# Side-chain swaps in a minibinder against D,D-heptose 1,7-bisphosphate phosphatase

Our target was D,D-heptose 1,7-bisphosphate phosphatase: MKRAVFLDRDGTINYDKGYTYKLEDLKIYDDIIPILKKYYDSGYIIIVISNQSGINRGYFTVNDMKKFNDGIKRIFMEHGIVISDFYFCPHKPEENCECRKPKTGMVEQAVKKYGIDLKNSIVIGDRDDIDGELARNLGIKFIKVHGYSAP

We began with this 68-residue minibinder: MRKYTKEEIAKVRKDIKELKKYVRKARKELREAGYSEEEVRYKVSKMSVNSDLQGLKRFLKHMLEANQ

Folding the sequences together gives this model.
Amino acid sequence: MKRAVFLDRDGTINYDKGYTYKLEDLKIYDDIIPILKKYYDSGYIIIVISNQSGINRGYFTVNDMKKFNDGIKRIFMEHGIVISDFYFCPHKPEENCECRKPKTGMVEQAVKKYGIDLKNSIVIGDRDDIDGELARNLGIKFIKVHGYSAP
Amino acid sequence: MRKYTKEEIAKVRKDIKELKKYVRKARKELREAGYSEEEVRYKVSKMSVNSDLQGLKRFLKHMLEANQ
Repeated sequence: MKRAVFLDRDGTINYDKGYTYKLEDLKIYDDIIPILKKYYDSGYIIIVISNQSGINRGYFTVNDMKKFNDGIKRIFMEHGIVISDFYFCPHKPEENCECRKPKTGMVEQAVKKYGIDLKNSIVIGDRDDIDGELARNLGIKFIKVHGYSAP
Repeated sequence: MRKYTKEEIAKVRKDIKELKKYVRKARKELREAGYSEEEVRYKVSKMSVNSDLQGLKRFLKHMLEANQ
């Protein structure tokens, strides 16, 4: 079974504009590639896990999100990192779904699909209250990158 | 050079208003459960709905700045 990095998108991979979906706004943090390369070269697969409530709020479409994700995928491939999959939750928090982080539904889907060694996997993200809590709910290690500053 | 329409901005403003109403209701329910104001403030700061509200405010700021 493969170990995974469950990787947050907005605020971790790319700068977050508050509902980032336009390719012209795609800007990668300087530090994320070296951090991920260490795990990737050690045999971890990379799976992106993101909350995308902008879809159900009607700010952008699933197709808009997929184009943005394709941009990320291309940049990572240029650095020798293949992202295995992208999981997303389109729900608003008030919809009370099971997939929106820090709930575990998206990770559970990925574990089933890829046969992941969950206990030896990690979460990488920028939010203690979302990504850190996800890791705690899964019982796995959390690595916090760059601080998210709420106004 | 306008990157966001007036209709798109109005929708975000409306969603902010509705989410503020949701957060106010949550505060009221916490007070009725007997939590102190300090505890209410902390618990609300941890709510996923409040996180989305802060993201909407940031998005609105971005939309207005992008249209300047």

The site consisted mostly of loops. The target's Gly18, Tyr19 and Tyr59 offered a surface for nonpolar side chains, beside a basic region around Arg57 and Arg100. The binder's third helix spanned both, its first helix lay along the target's Tyr59 and Glu94, and the loop before its third helix met the target's Arg100.

Nothing here was measured: all structures and binding effects were computational predictions. Each variant was made from, and compared with, the best design so far, which I'll call the working design.

## Met47Lys

We started in the binder's second helix, where Met47 had no lasting contact with the target. Swapping it for lysine was predicted to improve binding. Lys47 hydrogen-bonded to the target's Asn96, and neighbouring Ser48 gained backbone-mediated bonds with target Arg100 and Lys101. Binder Ser51 traded a bond to target Arg127 for contact with Ile130, and some contacts near the binder's N-terminus disappeared. A long polar side chain may have helped seat the adjoining loop. This became the working design.

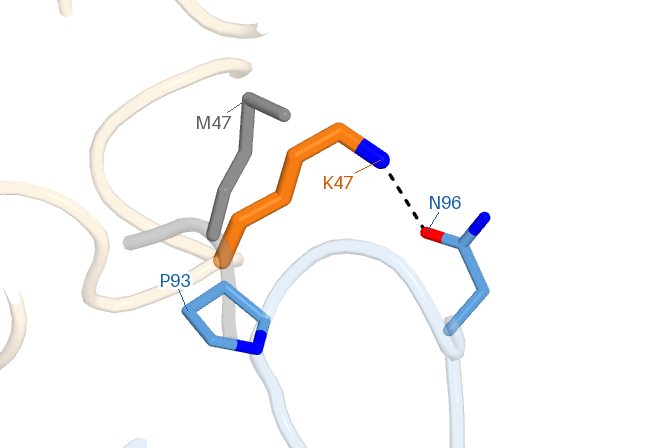
Met47Lys near target Pro93 and Asn96, with the old binder laid onto the new pose, the old side chain gray, the new one orange and target residues blue. Each close-up shows one of several predicted models, with close polar atoms joined by dashes; the description keeps to bonds found in a majority of the models.

## His62Glu

His62, in the binder's third helix, rested against the target's Lys17. In our computational screen, glutamate here was predicted to weaken binding. Glu62 formed a salt bridge with that lysine, and contacts with target Pro93 and Lys103 appeared elsewhere, but binder Lys47, Ser48 and Asp52 all lost hydrogen bonding. The new charge pair apparently could not cover those losses.

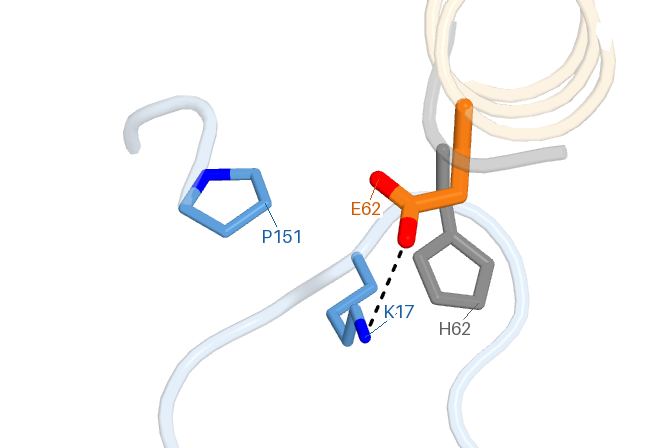
His62Glu with target Lys17 and Pro151.

## Gln54Glu

On the same helix, Gln54 hydrogen-bonded to the target's Arg127 and leaned on Tyr148. With a swap to glutamate, affinity was expected to stay put. Glu54 made a salt bridge to that arginine but gave up the tyrosine, while binder Lys46 gained a bond to target Asn137. The exchange was plausibly an even one, and Gln54 stayed.

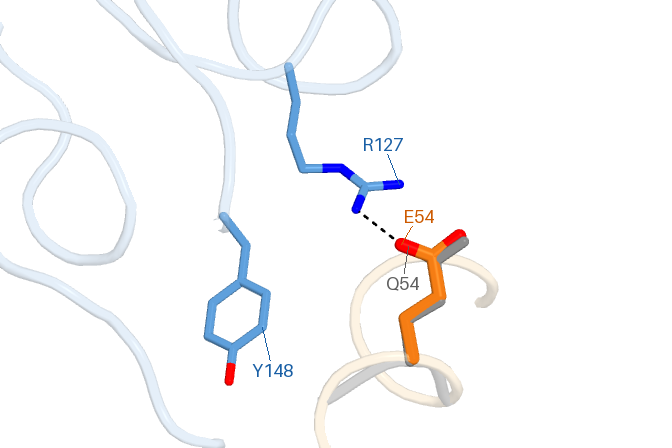
Gln54Glu beside target Arg127 and Tyr148.

## Phe59Lys

The binder's Phe59, also in the third helix, covered the target's Gly18, Tyr19 and Tyr59. After the swap to lysine, predicted affinity was far lower. The binder could no longer be placed reliably, so there were no new contacts to read. A flexible, charged chain was presumably a poor substitute for a ring among tyrosines.

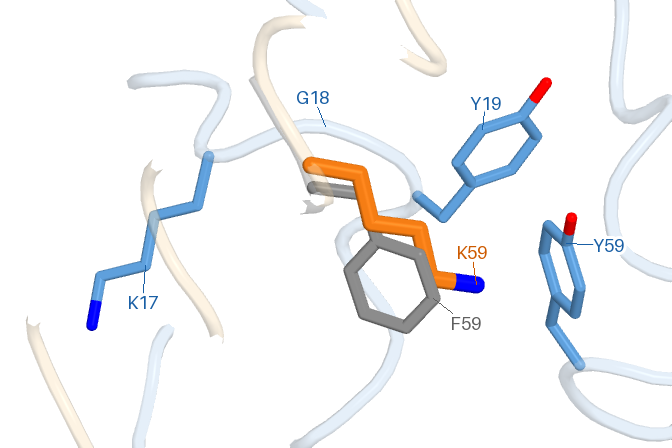
Phe59Lys laid onto the earlier pose, with target Lys17, Gly18, Tyr19 and Tyr59.

## Ser48Leu

From its loop, the binder's Ser48 hydrogen-bonded to the target's Arg100 and the backbone of Lys101. Leucine here was predicted to impair binding. It found no stable partner, the binder shifted, and Lys47 let go of target Asn96. Binder Val49 and Asn50 made new contacts, but these seemingly could not replace the network around the serine hydroxyl.

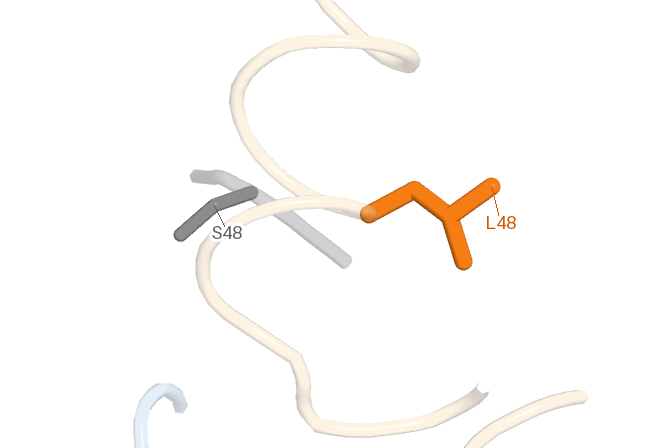
Ser48Leu, with the old binder laid onto the new pose.

## Tyr22Phe

Tyr22, in the binder's first helix, lay against the target's Glu94. Removing its hydroxyl with a swap to phenylalanine was predicted to leave binding unchanged. Phe22 kept the same contact, suggesting that the hydroxyl added little. The working design retained tyrosine.

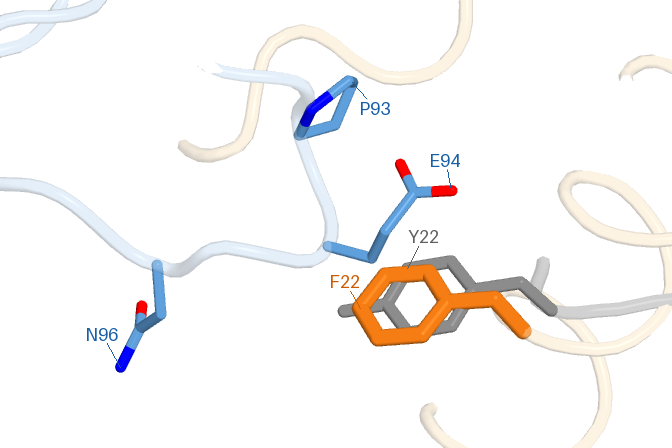
Tyr22Phe near target Pro93, Glu94 and Asn96.

## Gly55Trp

The binder's Gly55, in the third helix, only grazed the target's Gly18 and Tyr19. With tryptophan in its place, affinity was expected to hold steady. Trp55 hydrogen-bonded to target Asp16 and nestled against Tyr19 and Asn51. There was evidently room for it, though the contacts did not explain why it brought no benefit. Glycine stayed.

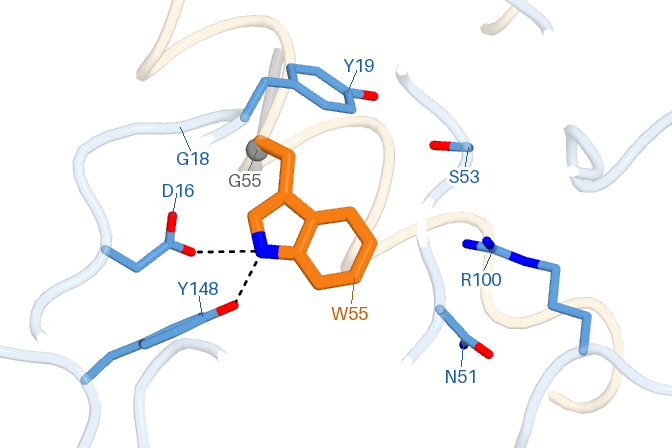
Gly55Trp among target residues including Asp16, Gly18, Tyr19 and Asn51.

## Ser48Trp

Back in the binder's loop, tryptophan replaced the serine that bonded to target Arg100 and Lys101. After this swap, computed affinity was lower. Trp48 settled against the target's Pro102 and Ile130, but the serine's bonds vanished, as did the link from binder Lys47 to target Asn96. Nonpolar contact seemed a poor trade for those hydrogen bonds.

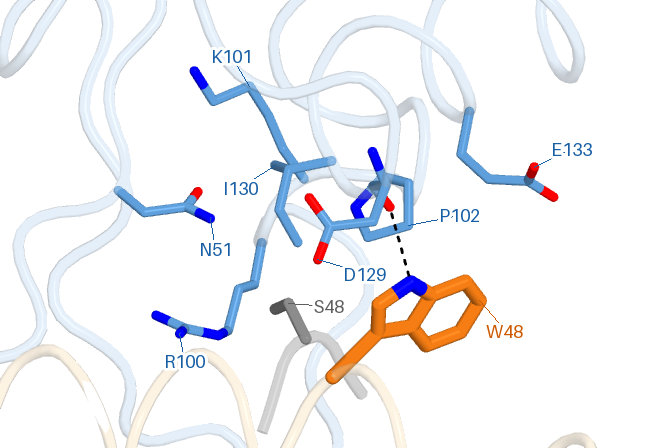
Ser48Trp with target residues including Arg100, Lys101, Pro102 and Ile130.

## Gln54Arg

Next, arginine replaced the binder's Gln54, the partner of target Arg127 and Tyr148. This was expected to impair binding. Arg54 reached the target's Asp129 for a salt bridge, but also brought its positive charge close to Arg127. Repulsion, together with the loss of the glutamine's contacts, likely outweighed the gain.

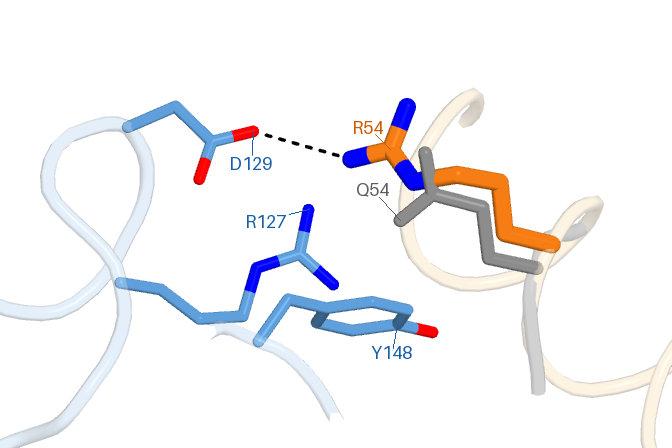
Gln54Arg beside target Arg127, Asp129 and Tyr148.

## Leu19Asn

Leu19, in the binder's first helix, made only glancing contact with the target's Arg57 and Glu94. In our screen, asparagine here was predicted to weaken binding. Asn19 touched them just as lightly, yet binder Lys47 lost target Asn96, and binder Asp52 fitted less closely against target Arg100. The effect may have been indirect, since asparagine is more polar and less suited to a helix.

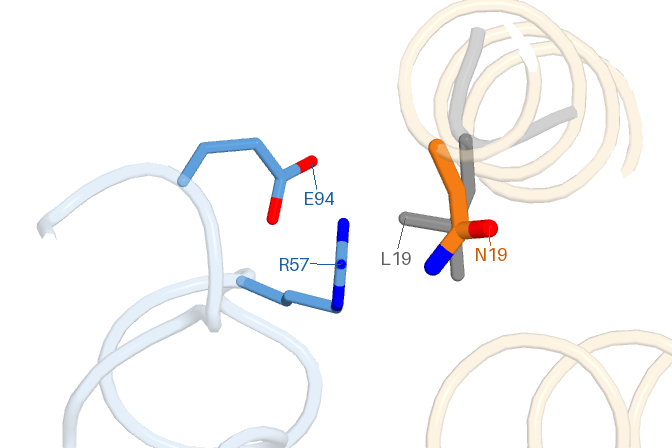
Leu19Asn near target Arg57 and Glu94.

## His62Tyr

Here tyrosine replaced the binder's His62, whose ring lay against target Lys17. Affinity was expected to stay where it was. Tyr62 met the lysine in the same way, so either ring apparently served. Histidine was kept.

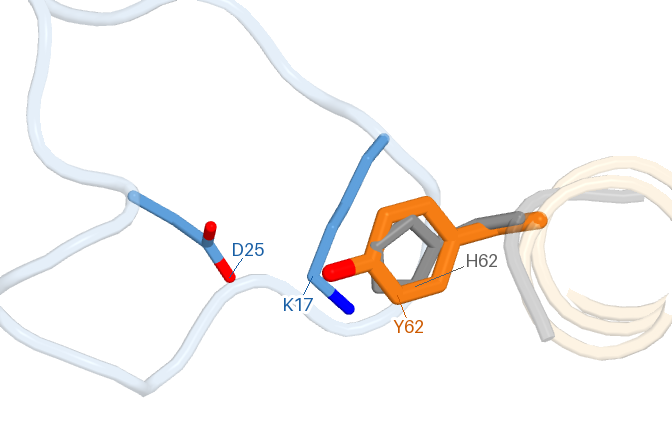
His62Tyr with target Lys17 and Asp25.

## Tyr42Phe

Tyr42, in the binder's second helix, just brushed the target's Glu133. After the swap to phenylalanine, modelled affinity was lower. Phe42 still brushed that glutamate, but binder Lys47 lost its bond to target Asn96. The local contacts did not reveal why the hydroxyl mattered.

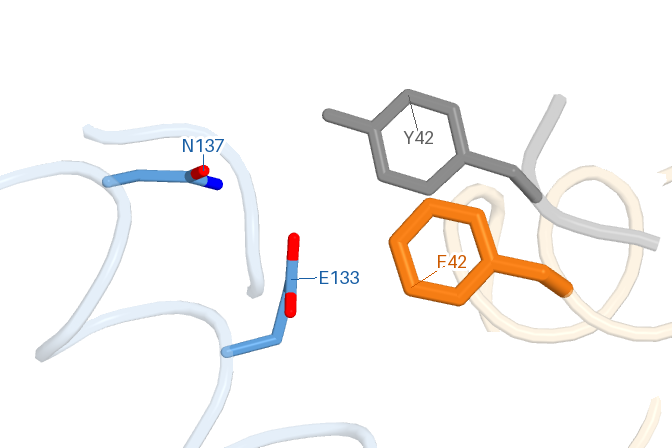
Tyr42Phe near target Glu133 and Asn137.

## Asp52Glu

The binder's Asp52, in the third helix, formed salt bridges with the target's Arg57 and Arg100, hydrogen-bonded to Tyr19 and Ser53, and pressed against Pro93 and Arg100. Lengthening it to glutamate was predicted to improve binding. Glu52 kept those polar partners and the proline, while its close packing moved from target Arg100 to Arg57. The extra methylene may have let the carboxylate sit more comfortably between the arginines. The working design now carried Met47Lys/Asp52Glu.

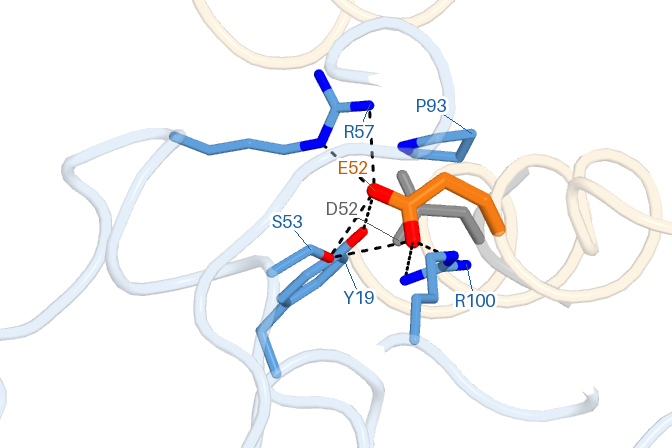
Asp52Glu among target Tyr19, Ser53, Arg57, Pro93 and Arg100.

## Gln54Glu again

In this new background, the binder's Gln54 still hydrogen-bonded to target Arg127. Glutamate was again predicted to leave binding unchanged. The bond became a salt bridge, whose benefit was perhaps offset by the cost of drawing a charge out of water. The swap was not carried forward.

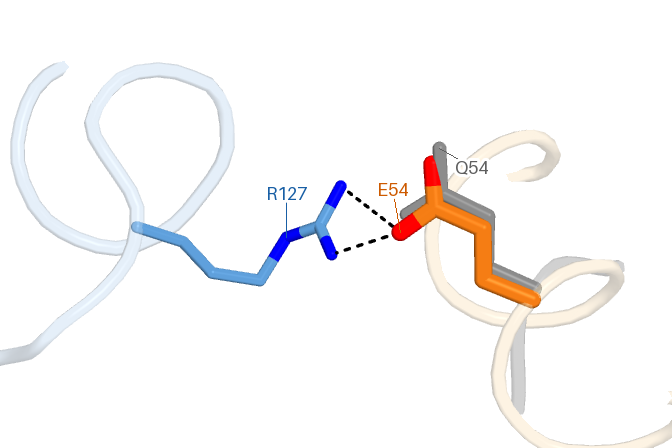
Gln54Glu beside target Arg127.

## Ser48Thr

Threonine kept the hydroxyl and added a methyl group at binder position 48, where serine bonded to target Arg100 and Lys101. With this swap, affinity was expected to decrease. Thr48 merely skimmed the target's Pro93, Arg100, Pro102 and Ile130, and binder Lys47 lost target Asn96. A hydroxyl alone was apparently not enough, perhaps because the branch kept the loop from seating closely.

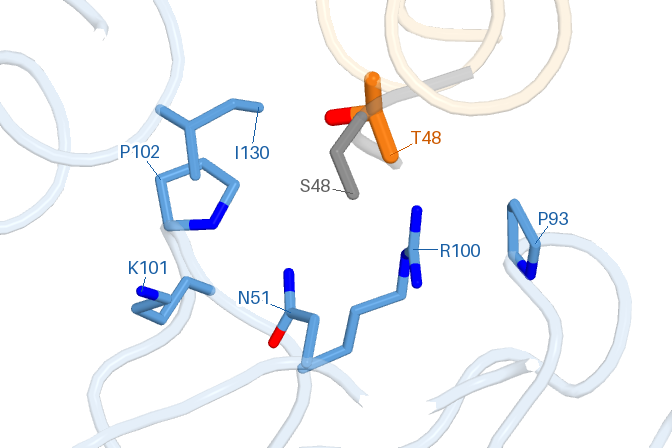
Ser48Thr with target residues including Pro93, Arg100, Lys101, Pro102 and Ile130.

## Leu19Tyr

Tyrosine then replaced the binder's Leu19, at the fringe of target Arg57 and Glu94. Afterwards, predicted affinity was far lower. Tyr19 lay against that glutamate and other contacts appeared, but binder Lys47 lost target Asn96, binder Ser48 lost its backbone bond to target Arg100, and binder Val49 left target Pro93. The larger ring may have levered this stretch out of position.

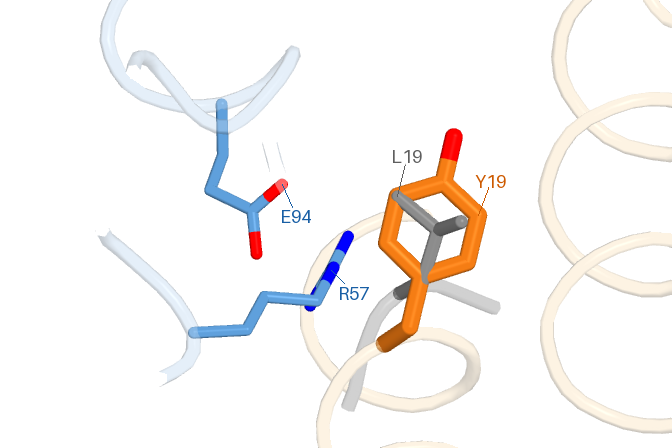
Leu19Tyr near target Arg57 and Glu94.

## Phe59Glu

This variant put glutamate in place of the binder's Phe59, over target Gly18, Tyr19 and Tyr59. The swap was predicted to impair binding severely, and no trustworthy arrangement of the complex emerged. With both charges faring so poorly here, the likely cause was the loss of a broad nonpolar face.

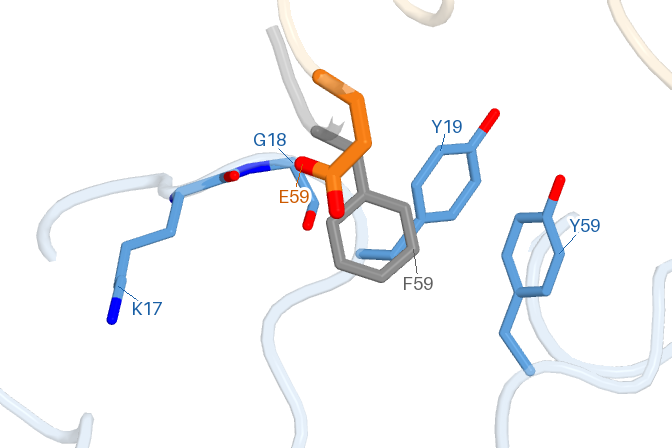
Phe59Glu laid onto the earlier pose, with target Lys17, Gly18, Tyr19 and Tyr59.

## Tyr42Ala

Alanine removed the whole ring of the binder's Tyr42, which lightly touched target Glu133. In our screen, this was predicted to weaken binding. Ala42 had no persistent target contact, and binder Lys47 again lost target Asn96. Since phenylalanine also fell short, the complete tyrosine may have helped position the second helix.

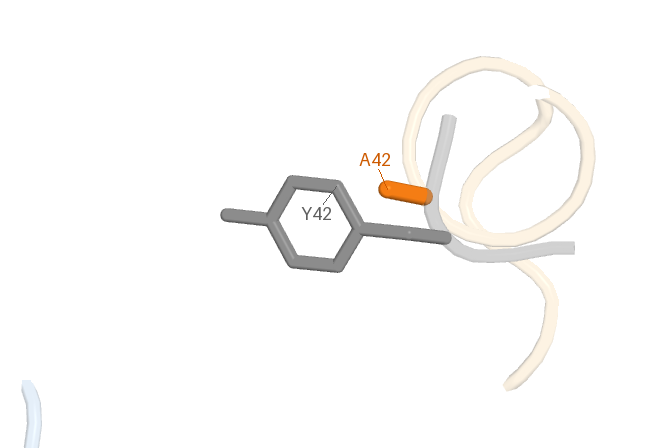
Tyr42Ala, with the old binder laid onto the new pose.

## Leu56Lys

Leu56, in the binder's third helix, was tucked against the target's Tyr19, Arg57 and Tyr59. With lysine there, affinity was expected to fall sharply. The variant had no dependable placement on the target. Burying a positive charge between tyrosines and beside an arginine was presumably too costly.

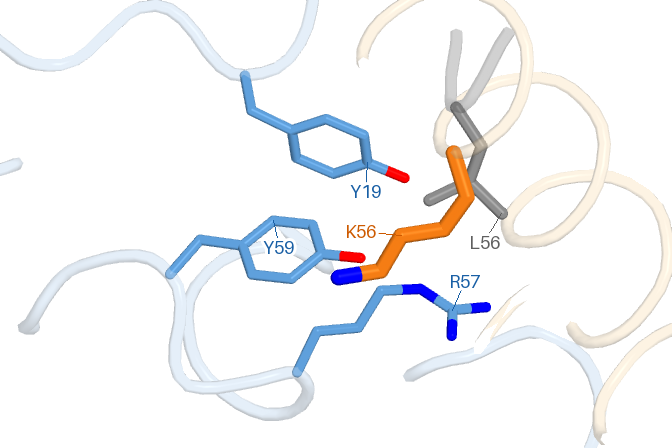
Leu56Lys laid onto the earlier pose, with target Tyr19, Arg57 and Tyr59.

## What this target wanted from a binder

The best design overall was Met47Lys/Asp52Glu, which had a confidently modelled interface and was predicted to bind better than the start: MRKYTKEEIAKVRKDIKELKKYVRKARKELREAGYSEEEVRYKVSKKSVNSELQGLKRFLKHMLEANQ

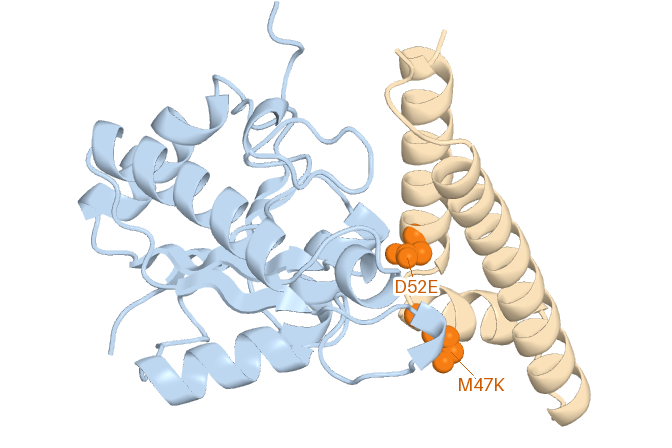
The final complex, with the target pale blue, the binder pale orange and the Met47Lys/Asp52Glu side chains as orange spheres.

So what should we take away? The predictions favored nonpolar side chains, leucine at binder position 56 and phenylalanine at 59, over the target's Tyr19 and Tyr59. Beside them, they favored an acid at 52 joining target Arg57 and Arg100, with glutamate ahead of aspartate. Binder position 48 did best with a small serine bonded to target Arg100 and Lys101, supported by a lysine at 47 reaching target Asn96. The binder's Leu19 and Tyr42 were worth keeping despite their slight contact with the target.

There was more freedom elsewhere on the binder, where phenylalanine at 22, glutamate at 54, tryptophan at 55 and tyrosine at 62 were each tolerated without predicted gain. The predictions argued against lysine at 56, either charge at 59, arginine at 54, glutamate at 62 and the larger side chains tried at 48. Above all, they favored preserving the hydrogen bonds around binder positions 47 to 52 over adding a contact at their expense.